Side-chain replacements in a minibinder against ribonuclease VapC

A proline sits within a helix on the surface of the bacterial ribonuclease VapC, its ring closed onto the backbone where other residues have a hydrogen to donate. Around it lie nonpolar and charged side chains, and this mostly helical patch is the site for a 63-residue minibinder. All structures and binding effects described here come from computation, and none from measurement.

Target sequence: MILVDTSAWIDFFRGRRPLAEMVQQSLEANQVAICGPVMTEILRGFKSEKERNVVLPLLEGCRFLSQPDRLWEDAGNCGFHLRRIGKTVKTLDLLIACYAMAHSATILTSDGDFALMKKAGLDIGILP

Starting binder sequence: SITLEGKKYTLEEAKKYLEKEFSKYGLDMNNENDIFKFAKIMVKSGKFKPLEAYNMSRYLLGI

The two are predicted to dock like this:
């Protein structure tokens, strides 16, 4: 199961290789999951109703990951501990990482925040 | 190329195929609202997967 983050979705919509091709293949294999934070970012970023009408049904066809029981506390605590070792990551990326861990999903991304989290000891898988 | 109903078409083949399919429903594949209507029909009937409808819509709308 592959949790596609916002950066990878944007690359897919824009045809930007190599992530666009990896997202395409994951969709064809029915392996794509989406979480609330990612859905929120994508919906917020549409430039037109035309774009929204094309994209939204595709996202609704993906597996939707349920909210983890301790999402807010775990994400907040992770952000706190990262900051104490001199690393600052976006709040939405903390939330996405928590969804990935709770559902044992691998994160498909071009965002360096996830590599920072993994190096700091979070048990997350990252593609590529 | 583009995949429709699980079959791979060149862009030229897809345009011919889609022109015929749109006309069966009285829809114009050059009309934005008709593209959305057709995509919904094809996904609801199970003829297109969501990804196929997405790729078709992008091709026809030029986005």

In the starting model, the binder's second helix places Glu32 and Phe36 against target Lys50, with Phe36 also reaching Asn53 and Val54. From the third helix, Leu51 meets target Leu27, Glu28 and Leu58, while Tyr54 meets Phe12, Val54, Val55 and Leu58. Binder Ser57, Leu61 and Ile63 add further contacts. Each mutant carries one replacement in the incumbent, the best design so far, and is compared with it.

Mutant 1. E32Y is predicted to bind better than the starting design. In the binder's second helix, glutamate's salt bridge to target Lys50 gives way to a tyrosine that lies against Lys50 and Asn53, hydrogen bonding to Asn53 and to the backbone of Glu49 and Lys50. Binder Phe36, Ala39 and Lys40 also reach target Pro57, while a few contacts elsewhere lapse. The gain could come from either the hydrogen bonds or the new fit around the proline. This mutant becomes the incumbent.

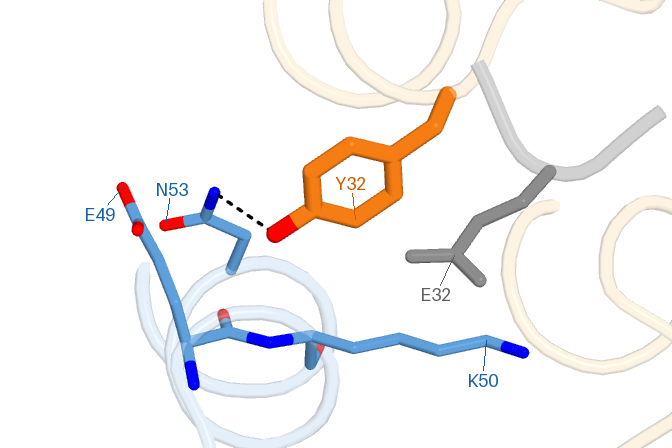
E32Y near target Glu49, Lys50 and Asn53, with the old side chain in gray, the new one in orange and target residues in blue. The close-ups each come from a single predicted structure, whose polar contacts are dashed; some don't hold up in repeat predictions, and the text doesn't count them.

Mutant 2. With L51K, predicted binding is far worse. Leu51, in the binder's third helix, rests against target Phe12, Leu27 and Glu28, but the lysine version cannot be placed on the target with confidence. Although Glu28 offers an opposite charge, the other two neighbors are hydrophobic, and bringing a charge among them is probably costly. Leucine stays.

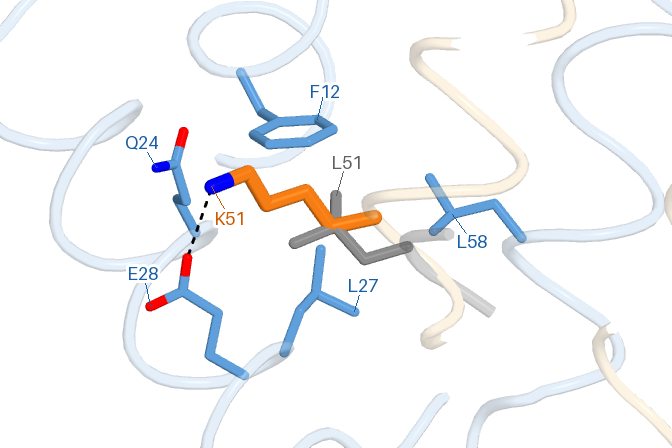
L51K with target Phe12, Gln24, Leu27, Glu28 and Leu58.

Mutant 3. Y54W is predicted to bind more weakly. Tyr54, also in the third helix, touches target Phe12, Phe13, Val54 and Leu58. Tryptophan keeps all four and adds Val55, but binder Ser57 leaves target Val54, and binder Tyr32 loses its hydrogen bond to Glu49 and its packing against Asn53. The larger ring may fit only at the expense of other parts of the interface, and it is not kept.

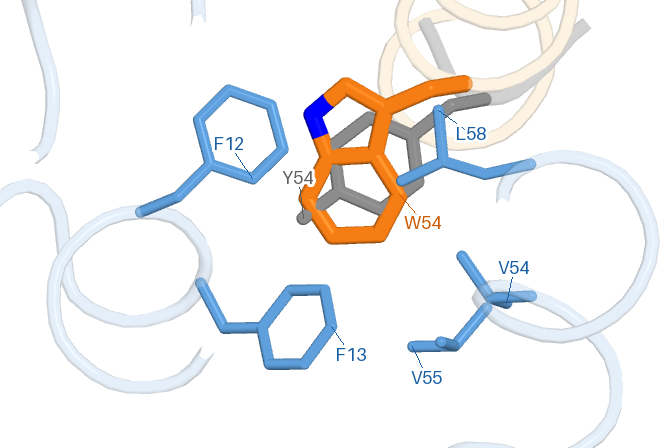
Y54W with target Phe12, Phe13, Val54, Val55 and Leu58.

Mutant 4. The L51F mutant is predicted to bind far worse. Phenylalanine retains leucine's contacts with target Leu27 and Glu28 but misses Phe12, and binder Tyr32 loses both hydrogen bonds to the target backbone. New contacts, including a hydrogen bond from binder Arg58 to the backbone of target Phe13, do not compensate. Hydrophobicity alone seems insufficient here, since a flat ring cannot reproduce leucine's branched shape. The incumbent stands.

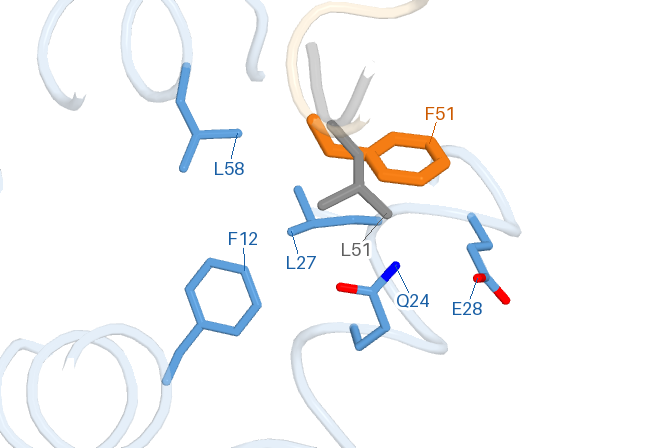
L51F beside target Phe12, Gln24, Leu27, Glu28 and Leu58.

Mutant 5. For F36D, the prediction is much weaker binding. From the binder's second helix, Phe36 spans target Asn53, Leu56 and Pro57, whereas aspartate only grazes Asn53. Binder Ala39 and Lys40 lose Pro57 as well. A short, charged side chain is a poor cover for leucine and proline, and the ring may also have helped hold its neighbors against the target. Phenylalanine is retained.

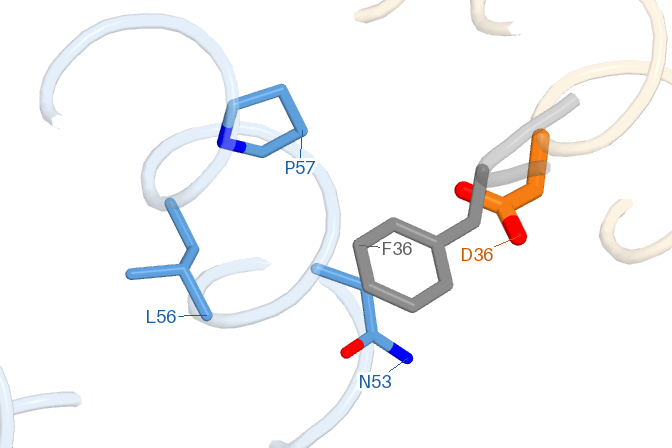
F36D with target Asn53, Leu56 and Pro57.

Mutant 6. F36L is also predicted to bind worse, though by less than F36D. Leucine touches target Asn53 and Val54, giving up the ring's contacts with Leu56 and Pro57. Binder Tyr32 loses its hydrogen bonds to the target backbone, while binder Leu51, Tyr54 and Ile63 pick up contacts. Leucine preserves the nonpolar character but apparently lacks the broad face that suits the proline, so Phe36 remains.

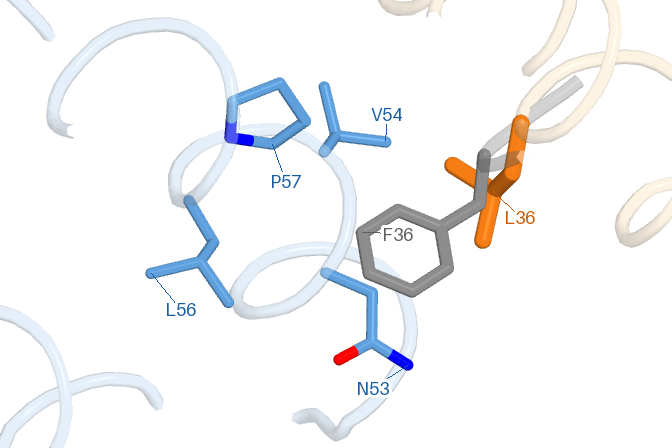
F36L among target Asn53, Val54, Leu56 and Pro57.

Mutant 7. A39D is predicted to bind far more weakly. The methyl group of Ala39, in the binder's second helix, sits against target Pro57, and with aspartate there the model finds no reliable arrangement of the complex. A proline ring offers a carboxylate no hydrogen bond in return for the water it must shed, which may account for the result. The replacement is dropped.

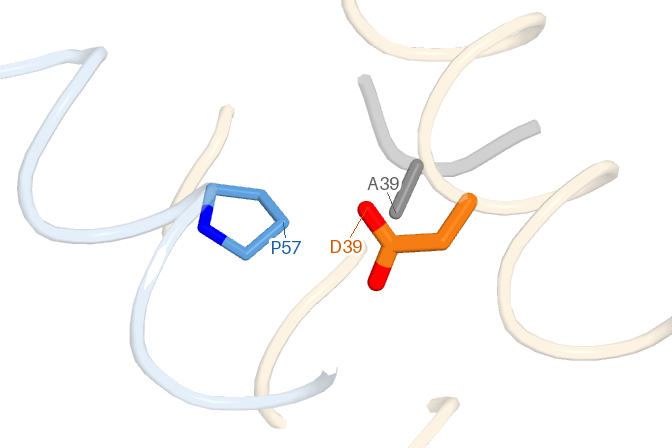
A39D next to target Pro57.

Mutant 8. K40R is predicted to bind more tightly. Lys40, the next residue along the binder's second helix, lies against target Pro57. Arginine maintains that contact and adds a salt bridge to target Glu60. Both side chains are positive, so the benefit probably comes from arginine's longer reach and broad guanidinium group, which can meet the carboxylate while the stem stays on the proline. The incumbent is now E32Y+K40R.

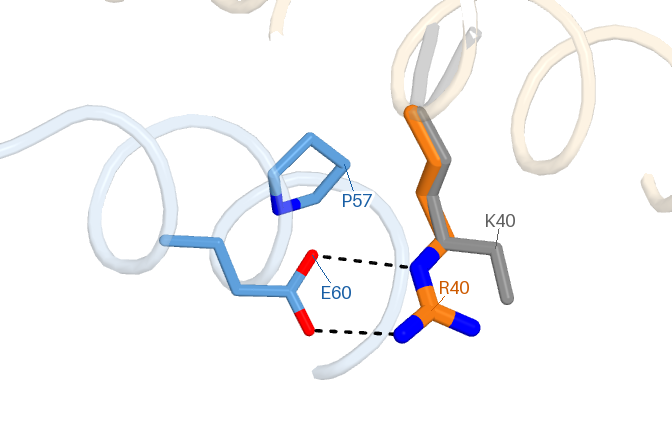
K40R with target Pro57 and Glu60.

Mutant 9. Y32I is predicted to bind about as well as the incumbent. In this background, binder Tyr32 touches target Lys50 and hydrogen bonds to Asn53, while isoleucine makes no lasting contact with the target. That suggests the tyrosine's contacts contribute little at this stage. With no gain from the replacement, the incumbent keeps Tyr32.

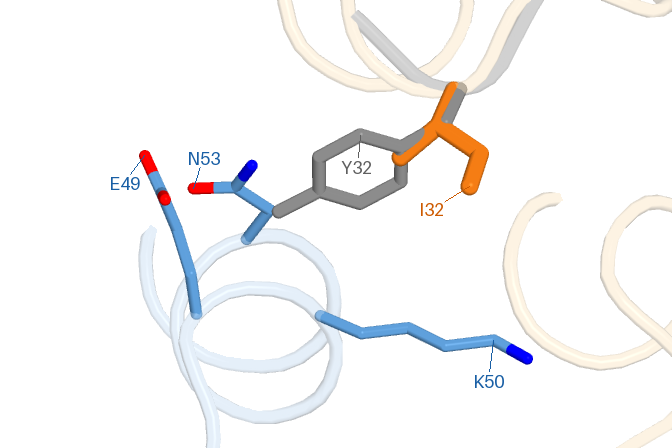
Y32I near target Glu49, Lys50 and Asn53.

Mutant 10. With F36M, the binder is predicted to bind much worse. Like leucine, methionine settles against target Asn53 and Val54 and leaves Leu56 and Pro57. Binder Ile63 gains a contact with target Val54, to little effect. All three substitutes for Phe36 lose the same two partners, which points to the aromatic ring as the feature that matters. It is kept.

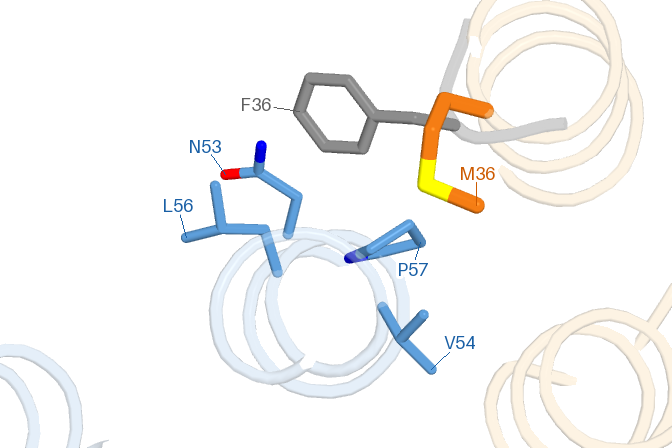
F36M among target Asn53, Val54, Leu56 and Pro57.

Mutant 11. Weaker binding is predicted for Y32T. Threonine keeps neither tyrosine's contact with target Lys50 nor its hydrogen bond to Asn53, but isoleucine lost those without penalty. The difference may lie one helical turn away, where binder Phe36 now slides from target Leu56 and Pro57 to Lys50 and Val54. The incumbent is unchanged.

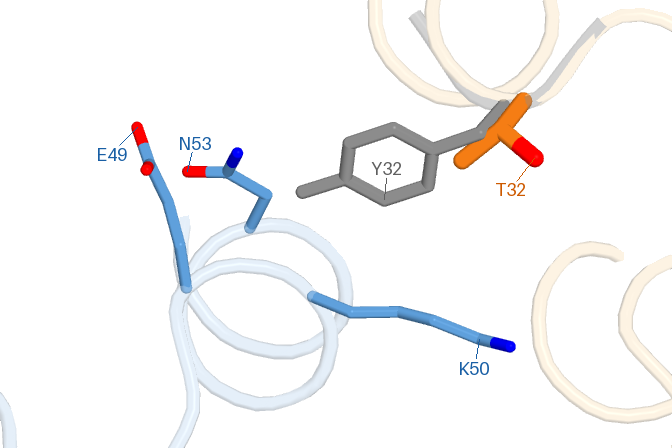
Y32T near target Glu49, Lys50 and Asn53.

Mutant 12. A39N is predicted to bind far worse. Asparagine still touches target Pro57, as alanine does, and binder Tyr54 gains target Val55. However, binder Phe36 loses target Leu56, and binder Leu51 loses target Glu28. Since a neutral amide fares badly just as aspartate does, charge cannot be the whole explanation; extra bulk or polarity beside the proline is the likelier cause. Alanine stays.

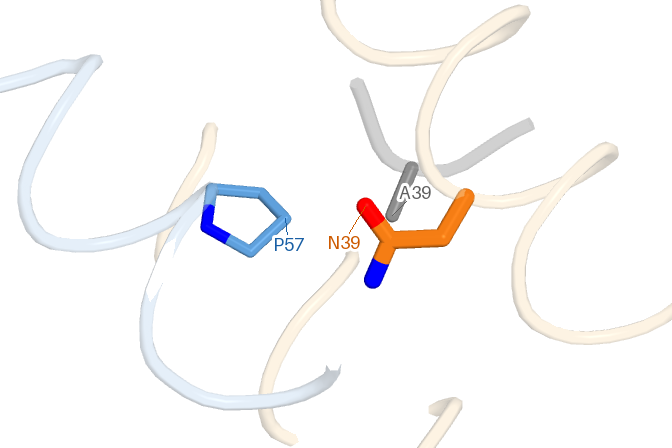
A39N next to target Pro57.

Mutant 13. The Y54M mutant is predicted to bind worse. Methionine holds on to target Phe12, Val54 and Leu58 but loses tyrosine's contact with Phe13, and binder Leu51 trades target Leu27 for Gln24. Taken with the tryptophan result, this suggests that the patch suits a single aromatic ring better than either a flexible chain or a double ring. Tyr54 is retained.

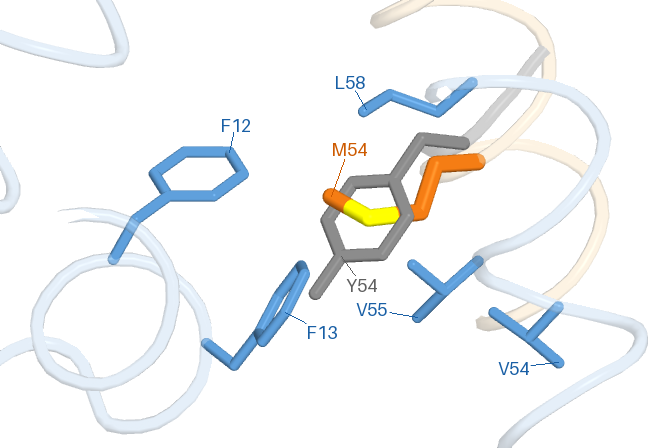
Y54M with target Phe12, Phe13, Val54, Val55 and Leu58.

Mutant 14. V43F is predicted to bind much more weakly. Val43, in the binder's second helix, touches target Pro57 in the incumbent. Phenylalanine reaches both Pro57 and Leu58, but the whole binder shifts: Phe36 leaves target Leu56 and Pro57, and Ala39 leaves Pro57. Binder Lys49 and Pro50 find new partners in target Gln24 and Phe12. The ring appears too large for the original fit, and it is discarded.

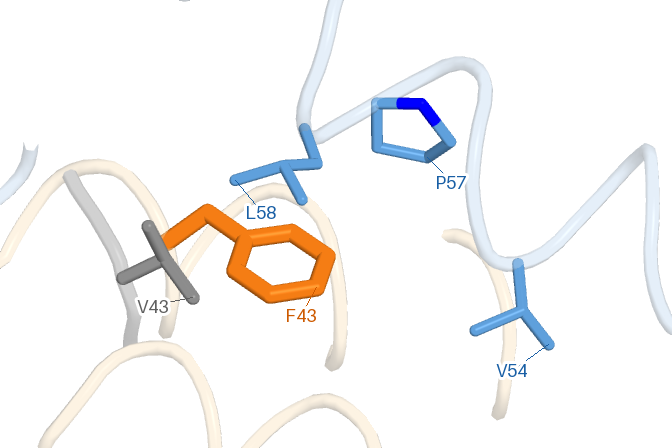
V43F with target Val54, Pro57 and Leu58, the old binder laid onto the new pose.

Mutant 15. For V43T, predicted binding is again far weaker. Threonine has nearly the shape of valine, with a hydroxyl in place of one methyl group, yet it keeps no stable contact with target Pro57. Binder Phe36 also loses target Leu56. With size almost unchanged, polarity is the probable cause, so this position seems to need a side chain both compact and nonpolar. Valine remains.

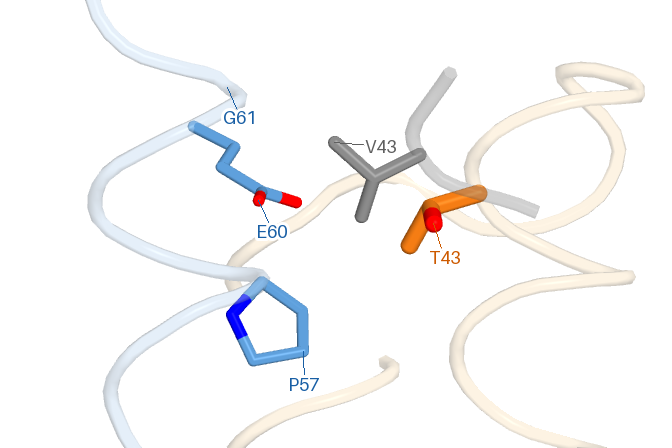
V43T near target Pro57, Glu60 and Gly61.

Mutant 16. L51S is predicted to bind far worse. Of leucine's partners on the target, Phe12, Leu27 and Glu28, the small serine retains only Leu27. A new hydrogen bond from binder Lys49 to the backbone of Glu28 does not offset the loss. Charged, aromatic and small polar replacements all fall well short, consistent with a close fit for leucine, which is kept.

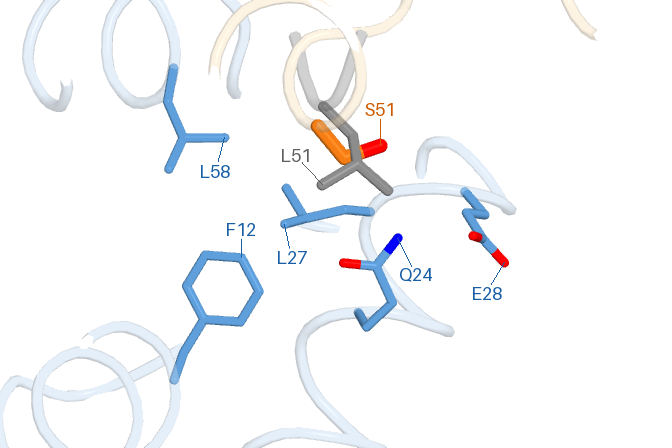
L51S beside target Phe12, Gln24, Leu27, Glu28 and Leu58.

Mutant 17. Y32E is predicted to bind better, and becomes the incumbent. Glutamate gives up tyrosine's hydrogen bond to target Asn53 but stays against Lys50 and restores the salt bridge to it; binder Ile63 also reaches Lys50. This undoes the first replacement, itself a predicted improvement. The background now contains Arg40, so the preference at position 32 may depend on context, but the contacts do not fully explain the reversal.

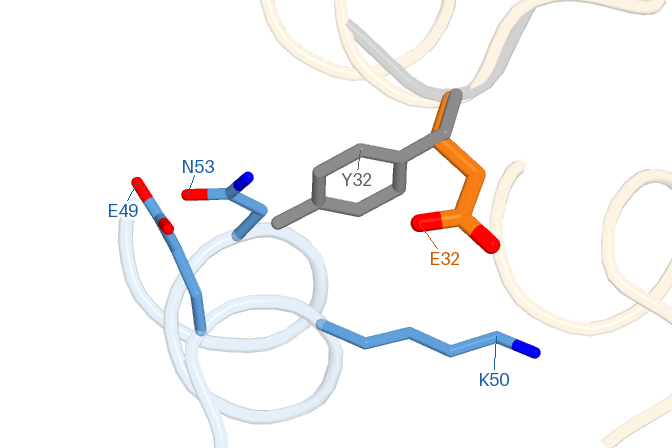
Y32E near target Glu49, Lys50 and Asn53.

The best design overall is this last mutant, which differs from the start only by K40R. It is predicted to bind far better than the starting design, and its interface is modelled with confidence.

Final binder sequence: SITLEGKKYTLEEAKKYLEKEFSKYGLDMNNENDIFKFARIMVKSGKFKPLEAYNMSRYLLGI

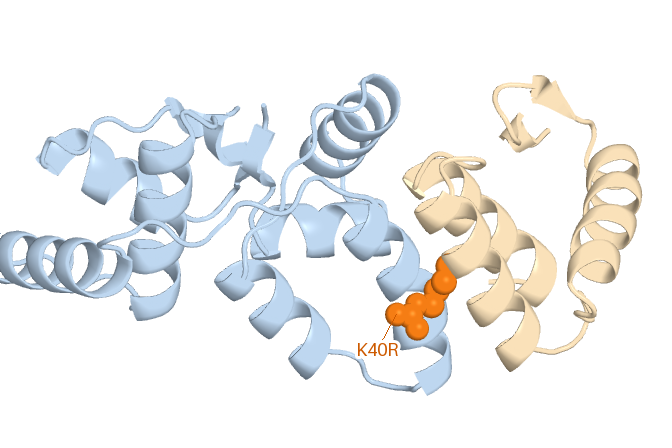
The whole final complex, with the target in pale blue, the binder in pale orange and the side chain that differs from the start as orange spheres.

Against this target, the predictions favor a close nonpolar fit in two places. Around target Pro57, they favor an aromatic ring at binder position 36, a small alanine at 39 and a compact valine at 43. On the patch formed by target Phe12, Phe13, Leu27, Val54 and Leu58, they favor leucine at binder position 51 and tyrosine at 54. Binder Pro50, Ser57 and Ile63 also touch the target, but their alternatives are untested.

Charge is favored where it meets an opposite charge beside these patches: binder Arg40 with target Glu60 and, with Arg40 present, binder Glu32 with target Lys50, although position 32 is comparatively tolerant. The predictions argue against polar or charged side chains at binder positions 36, 39, 43 and 51, against trading the rings at 36 and 54 for nonaromatic chains, and against added bulk at 43, 51 and 54, even when the larger residue touches more of the target.